Target, the septum formation inhibitor MinC from Clostridium: MRRTVRSGQIINYPGNIVIIGDVNAGSEIYADGNIIVLGALKGYAHAGFGGNSKAIVAAFYLQPEILQIANVMTRSPEGSDKPQYPEVARVKGGTIIVEPYLPNKFI

Starting binder, a nanobody (VHH): QVQLQESGGGLVQPGGSLRLSCAASGSTSSIHIMGWYRQAPGKQRELVAAINKHGGTLYADSVKGRFTISRDNAKNTVYLQMNSLKPEDTAVYYCTADDRSELKQYWGQGTQVTVSS

A model of the two together, with the target as the first chain:
Amino acid sequence: MRRTVRSGQIINYPGNIVIIGDVNAGSEIYADGNIIVLGALKGYAHAGFGGNSKAIVAAFYLQPEILQIANVMTRSPEGSDKPQYPEVARVKGGTIIVEPYLPNKFI
Amino acid sequence: QVQLQESGGGLVQPGGSLRLSCAASGSTSSIHIMGWYRQAPGKQRELVAAINKHGGTLYADSVKGRFTISRDNAKNTVYLQMNSLKPEDTAVYYCTADDRSELKQYWGQGTQVTVSS
């Protein structure tokens, strides 16, 4: 998907979704699988809709209002902080953890 | 707080049908997903079907084409139409609701579905 998801827009996708653009506050993304945002993720994102706890959510700027993976929910821990690196969220031990994605094998 | 009340369970012959209902009451304005899980004796609880407030649905592979989930947002009620029932569908069926304001998943008390000749 090559566009900004604007406030009030809702995406339901039966699979993995890649968004090239921003997901703005007040928007909602639901995917059966993974959600990858090449941009800022500020809206509501639900990966693994239907119970796939191995789904991930990733973004260049991962700042969602609420993040849900399968049945596990959390609010954005960073608030308005601008991350320096892409981040990946996944379920580990029954909670959502957020990690930088920096596979730096070229430096 | 959200309370969930299931109904519609019972005994049915193989090949038969049942319709489960689940009404949500209390503070329901932030419920964005309702669904059904089931648990057979000695087995882990498994998702059967889920529906979001915008009509998006998901089904377990074992029930696709046989079960249909639907939702009446005005009544805060979710339904599970179960067709072509098999003995393997015998379980306690639990209604769930996900509340994104409280970041909680609520569970009903369960309703027994038994498929047996």
């Amino acid at each position: 998907m090559r566009r900004t998801v604007r406030s009030g827009q809702i995406i339901n996708y039966p699979g993995n979704i890649v968004i090239i653009g921003d997901v703005n506050a007040g928007s909602e993304i639901y995917a059966d699988g993974n959600i990858i945002v090449l941009g800022a993720l500020k809206g509501y994102a639900h990966a693994g809709f239907g119970g796939n706890s191995k789904a991930i959510v990733a973004a260049f700027y991962l700042q969602p209002e609420i993040l849900q993976i399968a049945n596990v929910m959390t609010r954005s821990p960073e608030g308005s902080d601008k991350p320096q690196y892409p981040e990946v969220a996944r379920v580990k031990g029954g909670t959502i953890i957020v990690e930088p994605y920096l596979p730096n094998k070229f430096i | 707080q959200v309370q969930l009340q299931e109904s519609g369970g019972g005994l049915v012959q193989p090949g038969g049908s049942l319709r489960l209902s689940c009404a949500a009451s209390g503070s329901t304005s932030s419920i964005h997903i309702m669904g059904w899980y089931r648990q057979a004796p000695g087995k882990q609880r498994e998702l059967v079907a889920a529906i979001n407030k915008h009509g998006g649905t998901l089904y377990a592979d074992s029930v696709k084409g046989r079960f249909t989930i639907s939702r009446d947002n005005a009544k805060n009620t979710v339904y599970l139409q179960m067709n072509s029932l098999k003995p393997e569908d015998t379980a306690v069926y639990y209604c769930t609701a996900d509340d994104r304001s409280e970041l909680k998943q609520y569970w009903g008390q369960g309703t027994q579905v038994t498929v047996s000749s």

The site on MinC spans strand residues Ile10, Asn12, Tyr13, Glu28, Tyr30, Tyr44, His46, Ile66, Gln68, Met73, Thr74 and Arg75, and loop residues Pro14, Asp32, Phe49, Gly50, Gly51 and Asn71. Numbering is sequential along each chain, not by an antibody scheme.

All structures and binding outcomes here are computed, and none has been tested experimentally. Each variant makes substitutions in the binder and is compared with the parent sequence, the best design so far. The first parent is the starting nanobody, which the model cannot place reliably.

## Variant 1

What does Asp99→Glu/Arg100→Asn/Leu103→Ile do in CDR3, where no contacts are yet defined?

Prediction: Binding is less likely, by the model. The placement stays uncertain, so contacts offer no explanation.

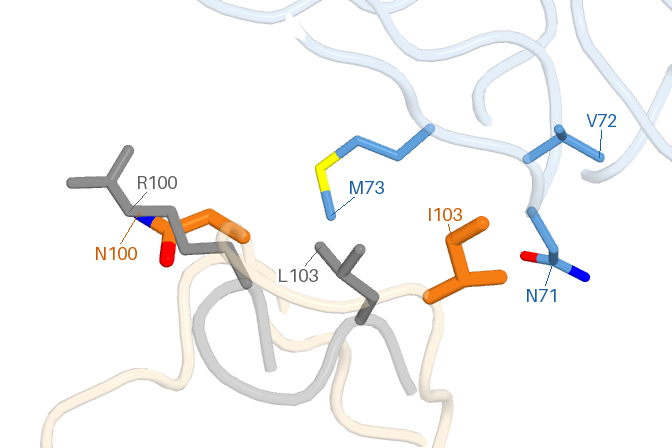
Arg100→Asn and Leu103→Ile near target Asn71, Val72 and Met73, with the old binder overlaid on the new pose (old side chains gray, new orange, target blue). Dashes in these pictures mark polar contacts in a single prediction; some don't hold up in repeat predictions, and the text doesn't count them.

## Variant 2

How does His54→Leu/Arg100→Asn fare, changing CDR2 and CDR3 residues with no known partners?

Prediction: The modelled interaction gets weaker, again without a dependable pose to interpret.

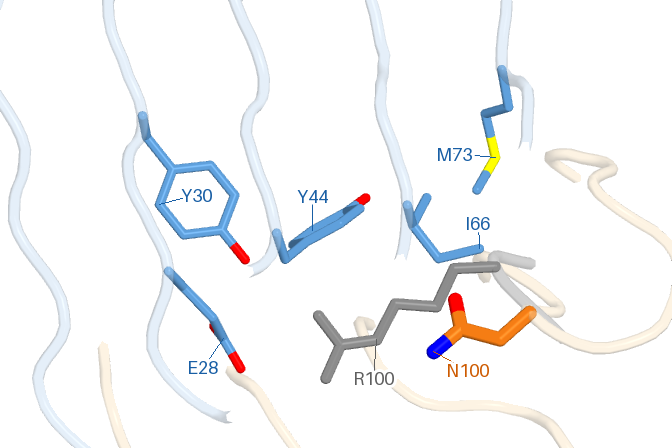
Arg100→Asn with target Glu28, Tyr30, Tyr44, Ile66 and Met73.

## Variant 3

What about Asp99→Ile alone, trading this unplaced CDR3 acid for a hydrophobic side chain?

Prediction: A predicted loss. The binding mode is still unresolved and the cause unclear.

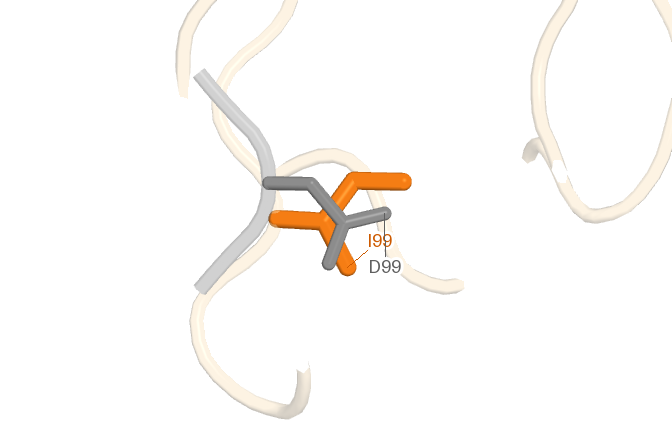
Asp99→Ile, with no target residue close enough to draw.

## Variant 4

What follows from Ile33→Thr/Leu58→Arg/Asp98→Thr, one substitution per CDR, at positions without established contacts?

Prediction: Predicted affinity is about the same, and the parent stays. Contacts do emerge: Arg58 rests on target Phe49, Thr98 lies against target Met73, and Thr33 grazes target Tyr30.

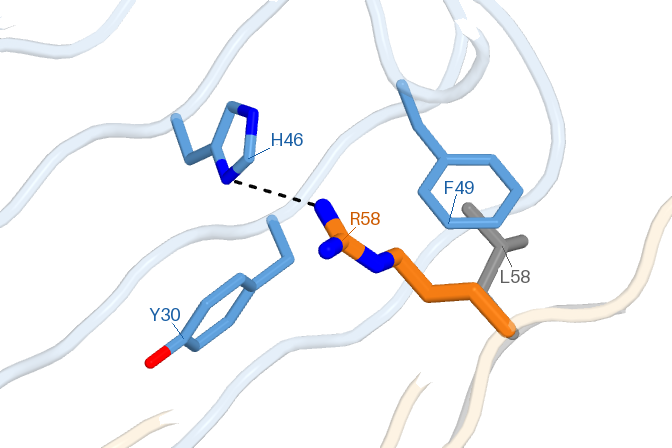
Leu58→Arg near target Tyr30, His46 and Phe49, with the old binder overlaid on the new pose.

## Variant 5

Leu58 in CDR2 has no defined partner in the parent. What does Leu58→Arg do by itself?

Prediction: The modelled interaction gets stronger, and this becomes the parent sequence. Arg58 lies against target Phe49 and forms a salt bridge with target Asp32. A long, charged side chain suits an aromatic ring beside an acid, and may help settle this previously unplaced binder.

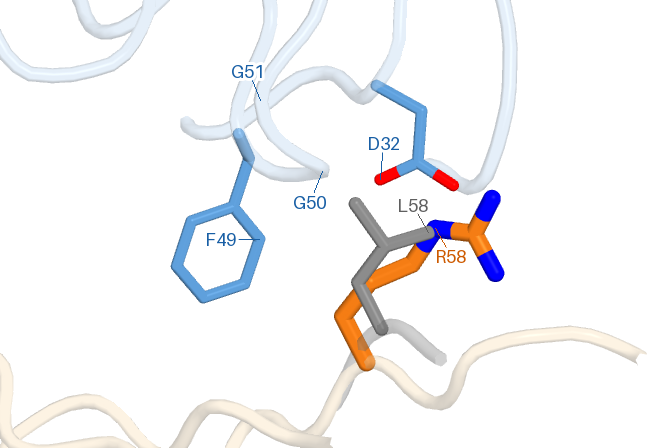
Leu58→Arg with target Asp32, Phe49, Gly50 and Gly51.

## Variant 6

In CDR1, Ser30 has no lasting contact, while His32 leans on target Tyr44 and hydrogen-bonds to it and to target Gln68. Binder Asp98 also bonds to Gln68. How does Ser30→Gly/His32→Tyr/Asp98→Thr compare?

Prediction: A large predicted loss, and the pose becomes unreliable. Replacing Gln68's partners together may be responsible, though no substitution is isolated.

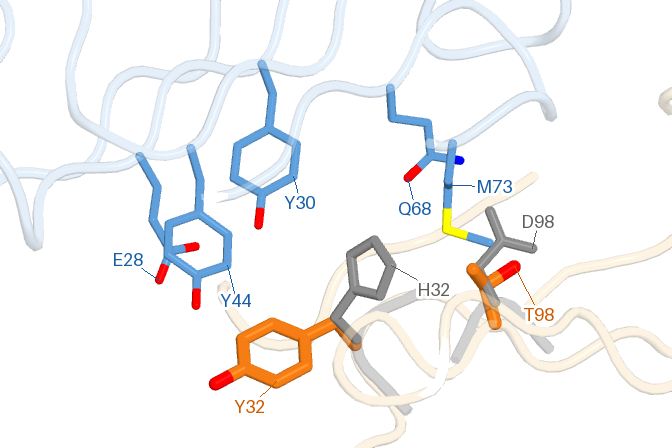
His32→Tyr and Asp98→Thr with target Glu28, Tyr30, Tyr44, Gln68 and Met73.

## Variant 7

Ile33 contacts target Tyr30 and Phe49. His54, in CDR2, sits against target Ile10 and hydrogen-bonds to target Glu28, while Arg58 holds its salt bridge. What does Ile33→Leu/His54→Val/Arg58→Leu do?

Prediction: Predicted affinity decreases. Leu33 keeps the same partners, Leu58 meets target Asn12 and Phe49, and Val54 only brushes Ile10. Binder His32 shifts from target Tyr44 and Gln68 to Glu28. Losing His54's hydrogen bond plausibly contributes, but the whole interface rearranges.

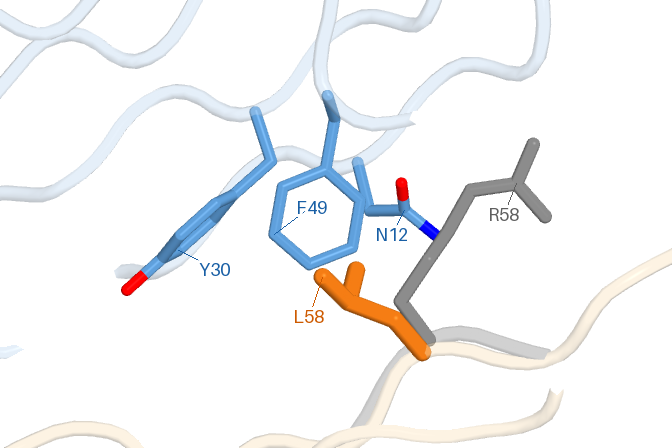
Arg58→Leu near target Asn12, Tyr30 and Phe49, with the old binder overlaid on the new pose.

## Variant 8

In CDR3, Asp98 bonds to target Gln68. Arg100 pairs with target Glu28, contacts Tyr44 and Ile66, and makes a backbone hydrogen bond to Arg75. Leu103 nestles among target Ile66, Met73, Thr74 and Arg75. What comes of Asp98→Gly/Arg100→Met/Leu103→Ile?

Prediction: The combination is predicted to impair binding, leaving no trustworthy pose. Glycine's flexibility or isoleucine's different branching could unsettle the loop.

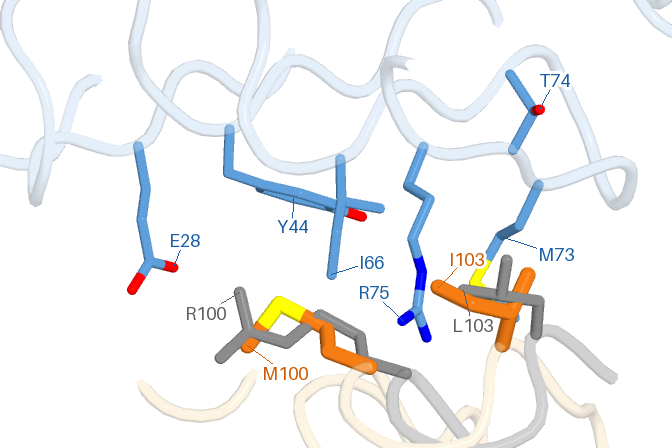
Arg100→Met and Leu103→Ile with target Glu28, Tyr44, Ile66, Met73, Thr74 and Arg75.

## Variant 9

His32 bonds to target Tyr44 and Gln68, Ile33 contacts target Tyr30 and Phe49, and Thr57 in CDR2 skims Phe49. What happens with His32→Tyr/Ile33→Asn/Thr57→Ala?

Prediction: A predicted gain, and all three substitutions carry forward. Asn33 hydrogen-bonds to target His46, Tyr32 lightly touches target Tyr30 and Tyr44, and Ala57 has no persistent partner. Binder Asp98 now also meets target Met73. Asparagine's amide may suit this partly polar patch, although the credit cannot be divided.

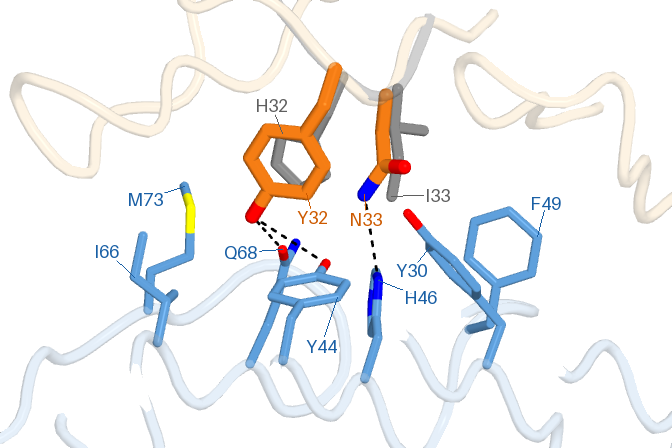
His32→Tyr and Ile33→Asn with target Tyr30, Tyr44, His46, Phe49 and Gln68.

## Variant 10

Gly56 in CDR2 hardly reaches target Asn12 and Phe49. Arg100 contacts target Tyr44 and Ile66 and keeps its backbone bond to Arg75. How does Gly56→Tyr/Arg100→Thr fare?

Prediction: Predicted affinity increases greatly, giving a new parent sequence. Tyr56 packs against target Asn12 and Phe49 and hydrogen-bonds to target Asp32 and the Tyr13 backbone, a backbone bond that binder Arg58 gives up. Thr100 retains Ile66 and Arg75, and binder Asn33 adds a bond to target Gln68. Tyrosine probably fills space that glycine leaves empty, though the two substitutions are not separated here.

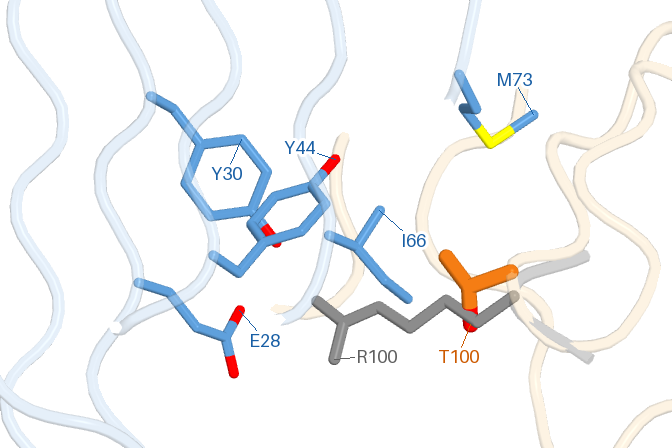
Arg100→Thr with target Glu28, Tyr30, Tyr44, Ile66 and Met73.

## Variant 11

Tyr32 now rests on target Tyr44, and Lys53 in CDR2 forms a salt bridge with target Glu28. What does Tyr32→His/Lys53→Tyr do?

Prediction: The modelled interaction gets weaker. His32 keeps the Tyr44 contact and bonds to target Glu28 and Tyr30, but Tyr53 finds no stable partner. The lost charge pair may outweigh histidine's new bonds.

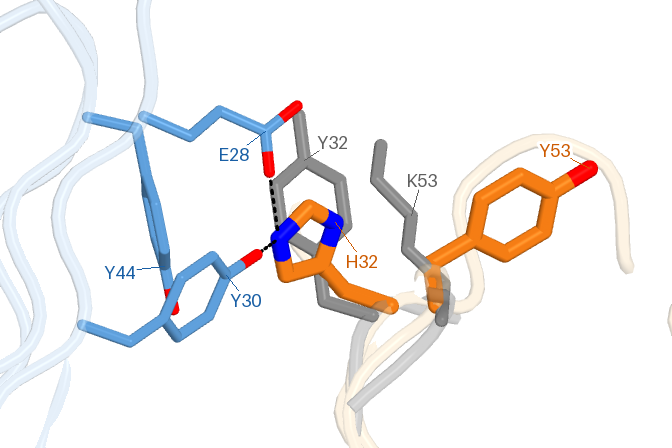
Tyr32→His and Lys53→Tyr with target Glu28, Tyr30 and Tyr44.

## Variant 12

Tyr32 contacts target Tyr44, Asn33 bonds to target His46 and Gln68, and Leu103 sits among target Ile66, Met73, Thr74 and Arg75. What about Tyr32→Val/Asn33→Asp/Leu103→Phe?

Prediction: This variant is less likely to bind, by the model. Val32 only grazes the target, Asp33 loses Gln68, and Phe103 loses Ile66. The backbone bonds between binder Tyr56 and target Tyr13, and binder Thr100 and target Arg75, also go. Several small mismatches probably add up.

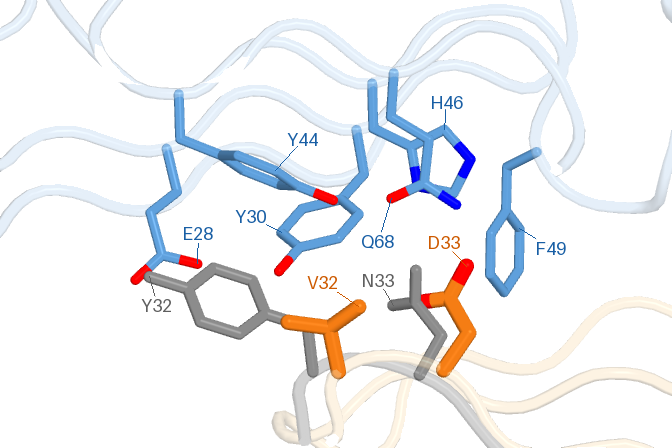
Tyr32→Val and Asn33→Asp with target Tyr30, Tyr44, His46, Phe49 and Gln68.

## Variant 13

Asn33 bonds to target His46 and Gln68, Tyr56 to target Tyr13 and Asp32, and Asp98 to Gln68. How does Asn33→Val/Tyr56→Gly/Asp98→Ser compare?

Prediction: Predicted affinity decreases sharply. Val33 still touches target Phe49 and Ser98 target Met73, while Gly56 makes only glancing contact. All those hydrogen bonds vanish, the likely cause along with the missing ring.

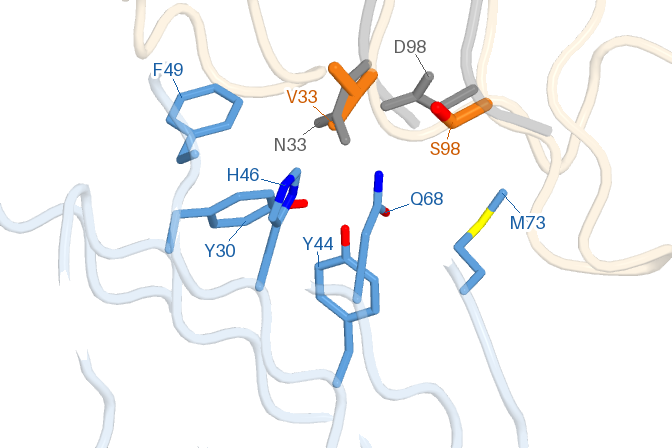
Asn33→Val and Asp98→Ser with target His46, Phe49, Gln68 and Met73.

## Variant 14

Tyr56 combines its hydrogen bonds with packing against target Asn12 and Phe49. What does Tyr56→Leu do alone?

Prediction: The modelled interaction gets much weaker. Leu56 touches only Asn12. Binder Asn33 also leaves Phe49, and binder Asn52 loses its bond to Asn12. This single substitution suggests that tyrosine's ring and hydroxyl support neighbouring contacts in a way hydrophobic bulk cannot.

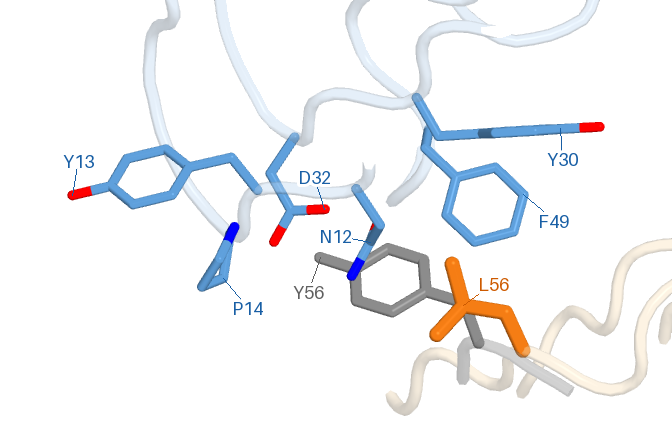
Tyr56→Leu with target Asn12, Tyr13, Pro14, Asp32 and Phe49.

## Variant 15

Arg58 lies on target Phe49 and pairs with target Asp32. What is the effect of Arg58→Leu?

Prediction: Predicted binding is essentially unchanged, and the parent keeps arginine. Leu58 contacts target Asp32, Phe49 and Gly50, while the salt bridge and binder Tyr56's bond to target Tyr13 disappear. Arginine's benefit in variant 5 seems to depend on context, perhaps because Tyr56 now secures this region.

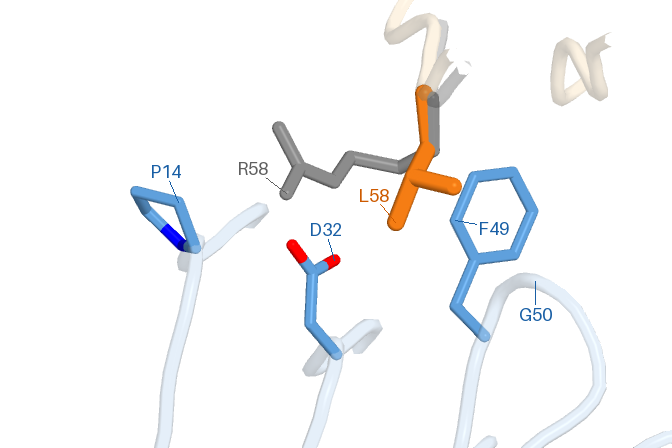
Arg58→Leu with target Pro14, Asp32, Phe49 and Gly50.

## Variant 16

Tyr56 engages target Asn12, Tyr13, Asp32 and Phe49. How does the polar substitution Tyr56→Gln fare?

Prediction: A predicted loss, though smaller than with leucine. Gln56 contacts only Asn12, and binder Asn33 and Asn52 lose the same contacts as in variant 14. Binder Arg58 gains a bond to target Asn12, perhaps compensating in part. A flexible amide apparently cannot reproduce tyrosine's reach and flat surface.

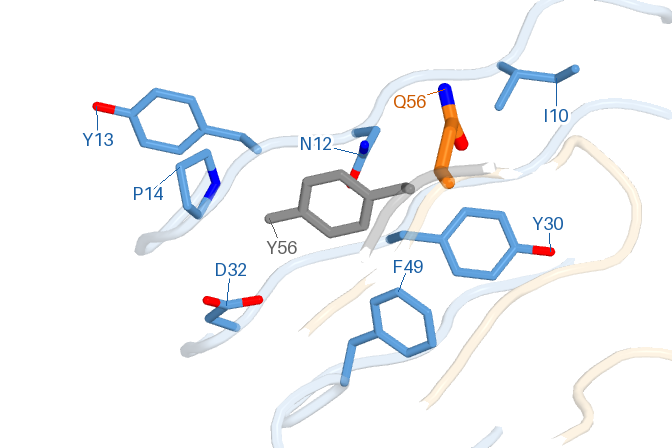
Tyr56→Gln with target Asn12, Tyr13, Pro14, Asp32 and Phe49.

## Variant 17

Ala50 in CDR2 sits against target Phe49. What does the larger side chain of Ala50→Met do?

Prediction: The modelled interaction holds about level, so alanine stays. Met50 touches the same ring and gains no new partner, suggesting spare room but little to gain from filling it.

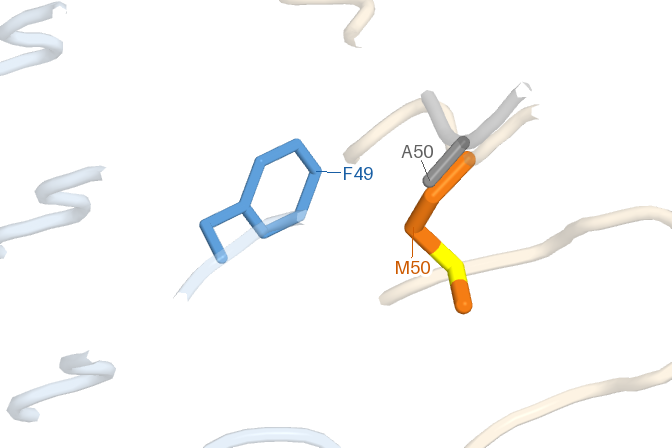
Ala50→Met with target Phe49.

## What the predictions favor

The best design is variant 10, which carries His32→Tyr/Ile33→Asn/Gly56→Tyr/Thr57→Ala/Leu58→Arg/Arg100→Thr. It has a confidently modelled interface and is predicted to bind far better than the starting nanobody.

Its sequence: QVQLQESGGGLVQPGGSLRLSCAASGSTSSIYNMGWYRQAPGKQRELVAAINKHGYARYADSVKGRFTISRDNAKNTVYLQMNSLKPEDTAVYYCTADDTSELKQYWGQGTQVTVSS

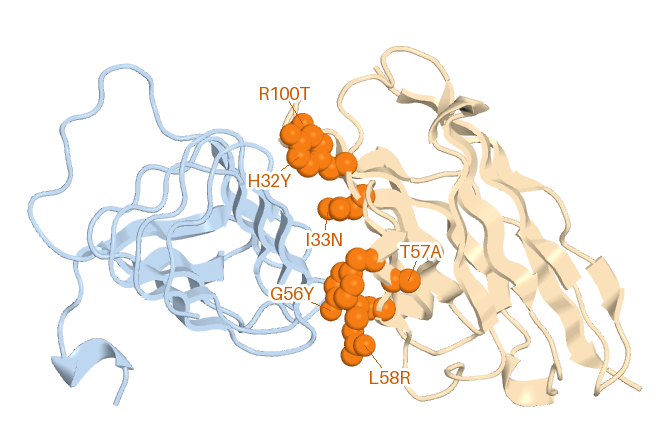
The final complex, with MinC pale blue, the nanobody pale orange and side chains that differ from the start as orange spheres.

The predictions most clearly favor tyrosine at binder position 56, packing against target Asn12 and Phe49 while bonding to Tyr13 and Asp32. Leucine and glutamine both fall short. Nearby, position 58 accepts arginine or leucine once Tyr56 is present, and position 50 accepts alanine or methionine.

Other preferences are less certain because they come from combined substitutions. The model favors polar partners for the target's polar residues: binder Asn33 for His46 and Gln68, Asp98 for Gln68, and Lys53 and His54 for Glu28. It also favors an aromatic residue at binder position 32 against target Tyr44, and leucine at 103 against target Ile66 and Met73. At 100, threonine suffices to keep the backbone bond to target Arg75.

By these predictions, avoid removing Tyr56, replacing the polar partners with hydrophobic side chains, or stripping target Gln68 of its hydrogen bonds.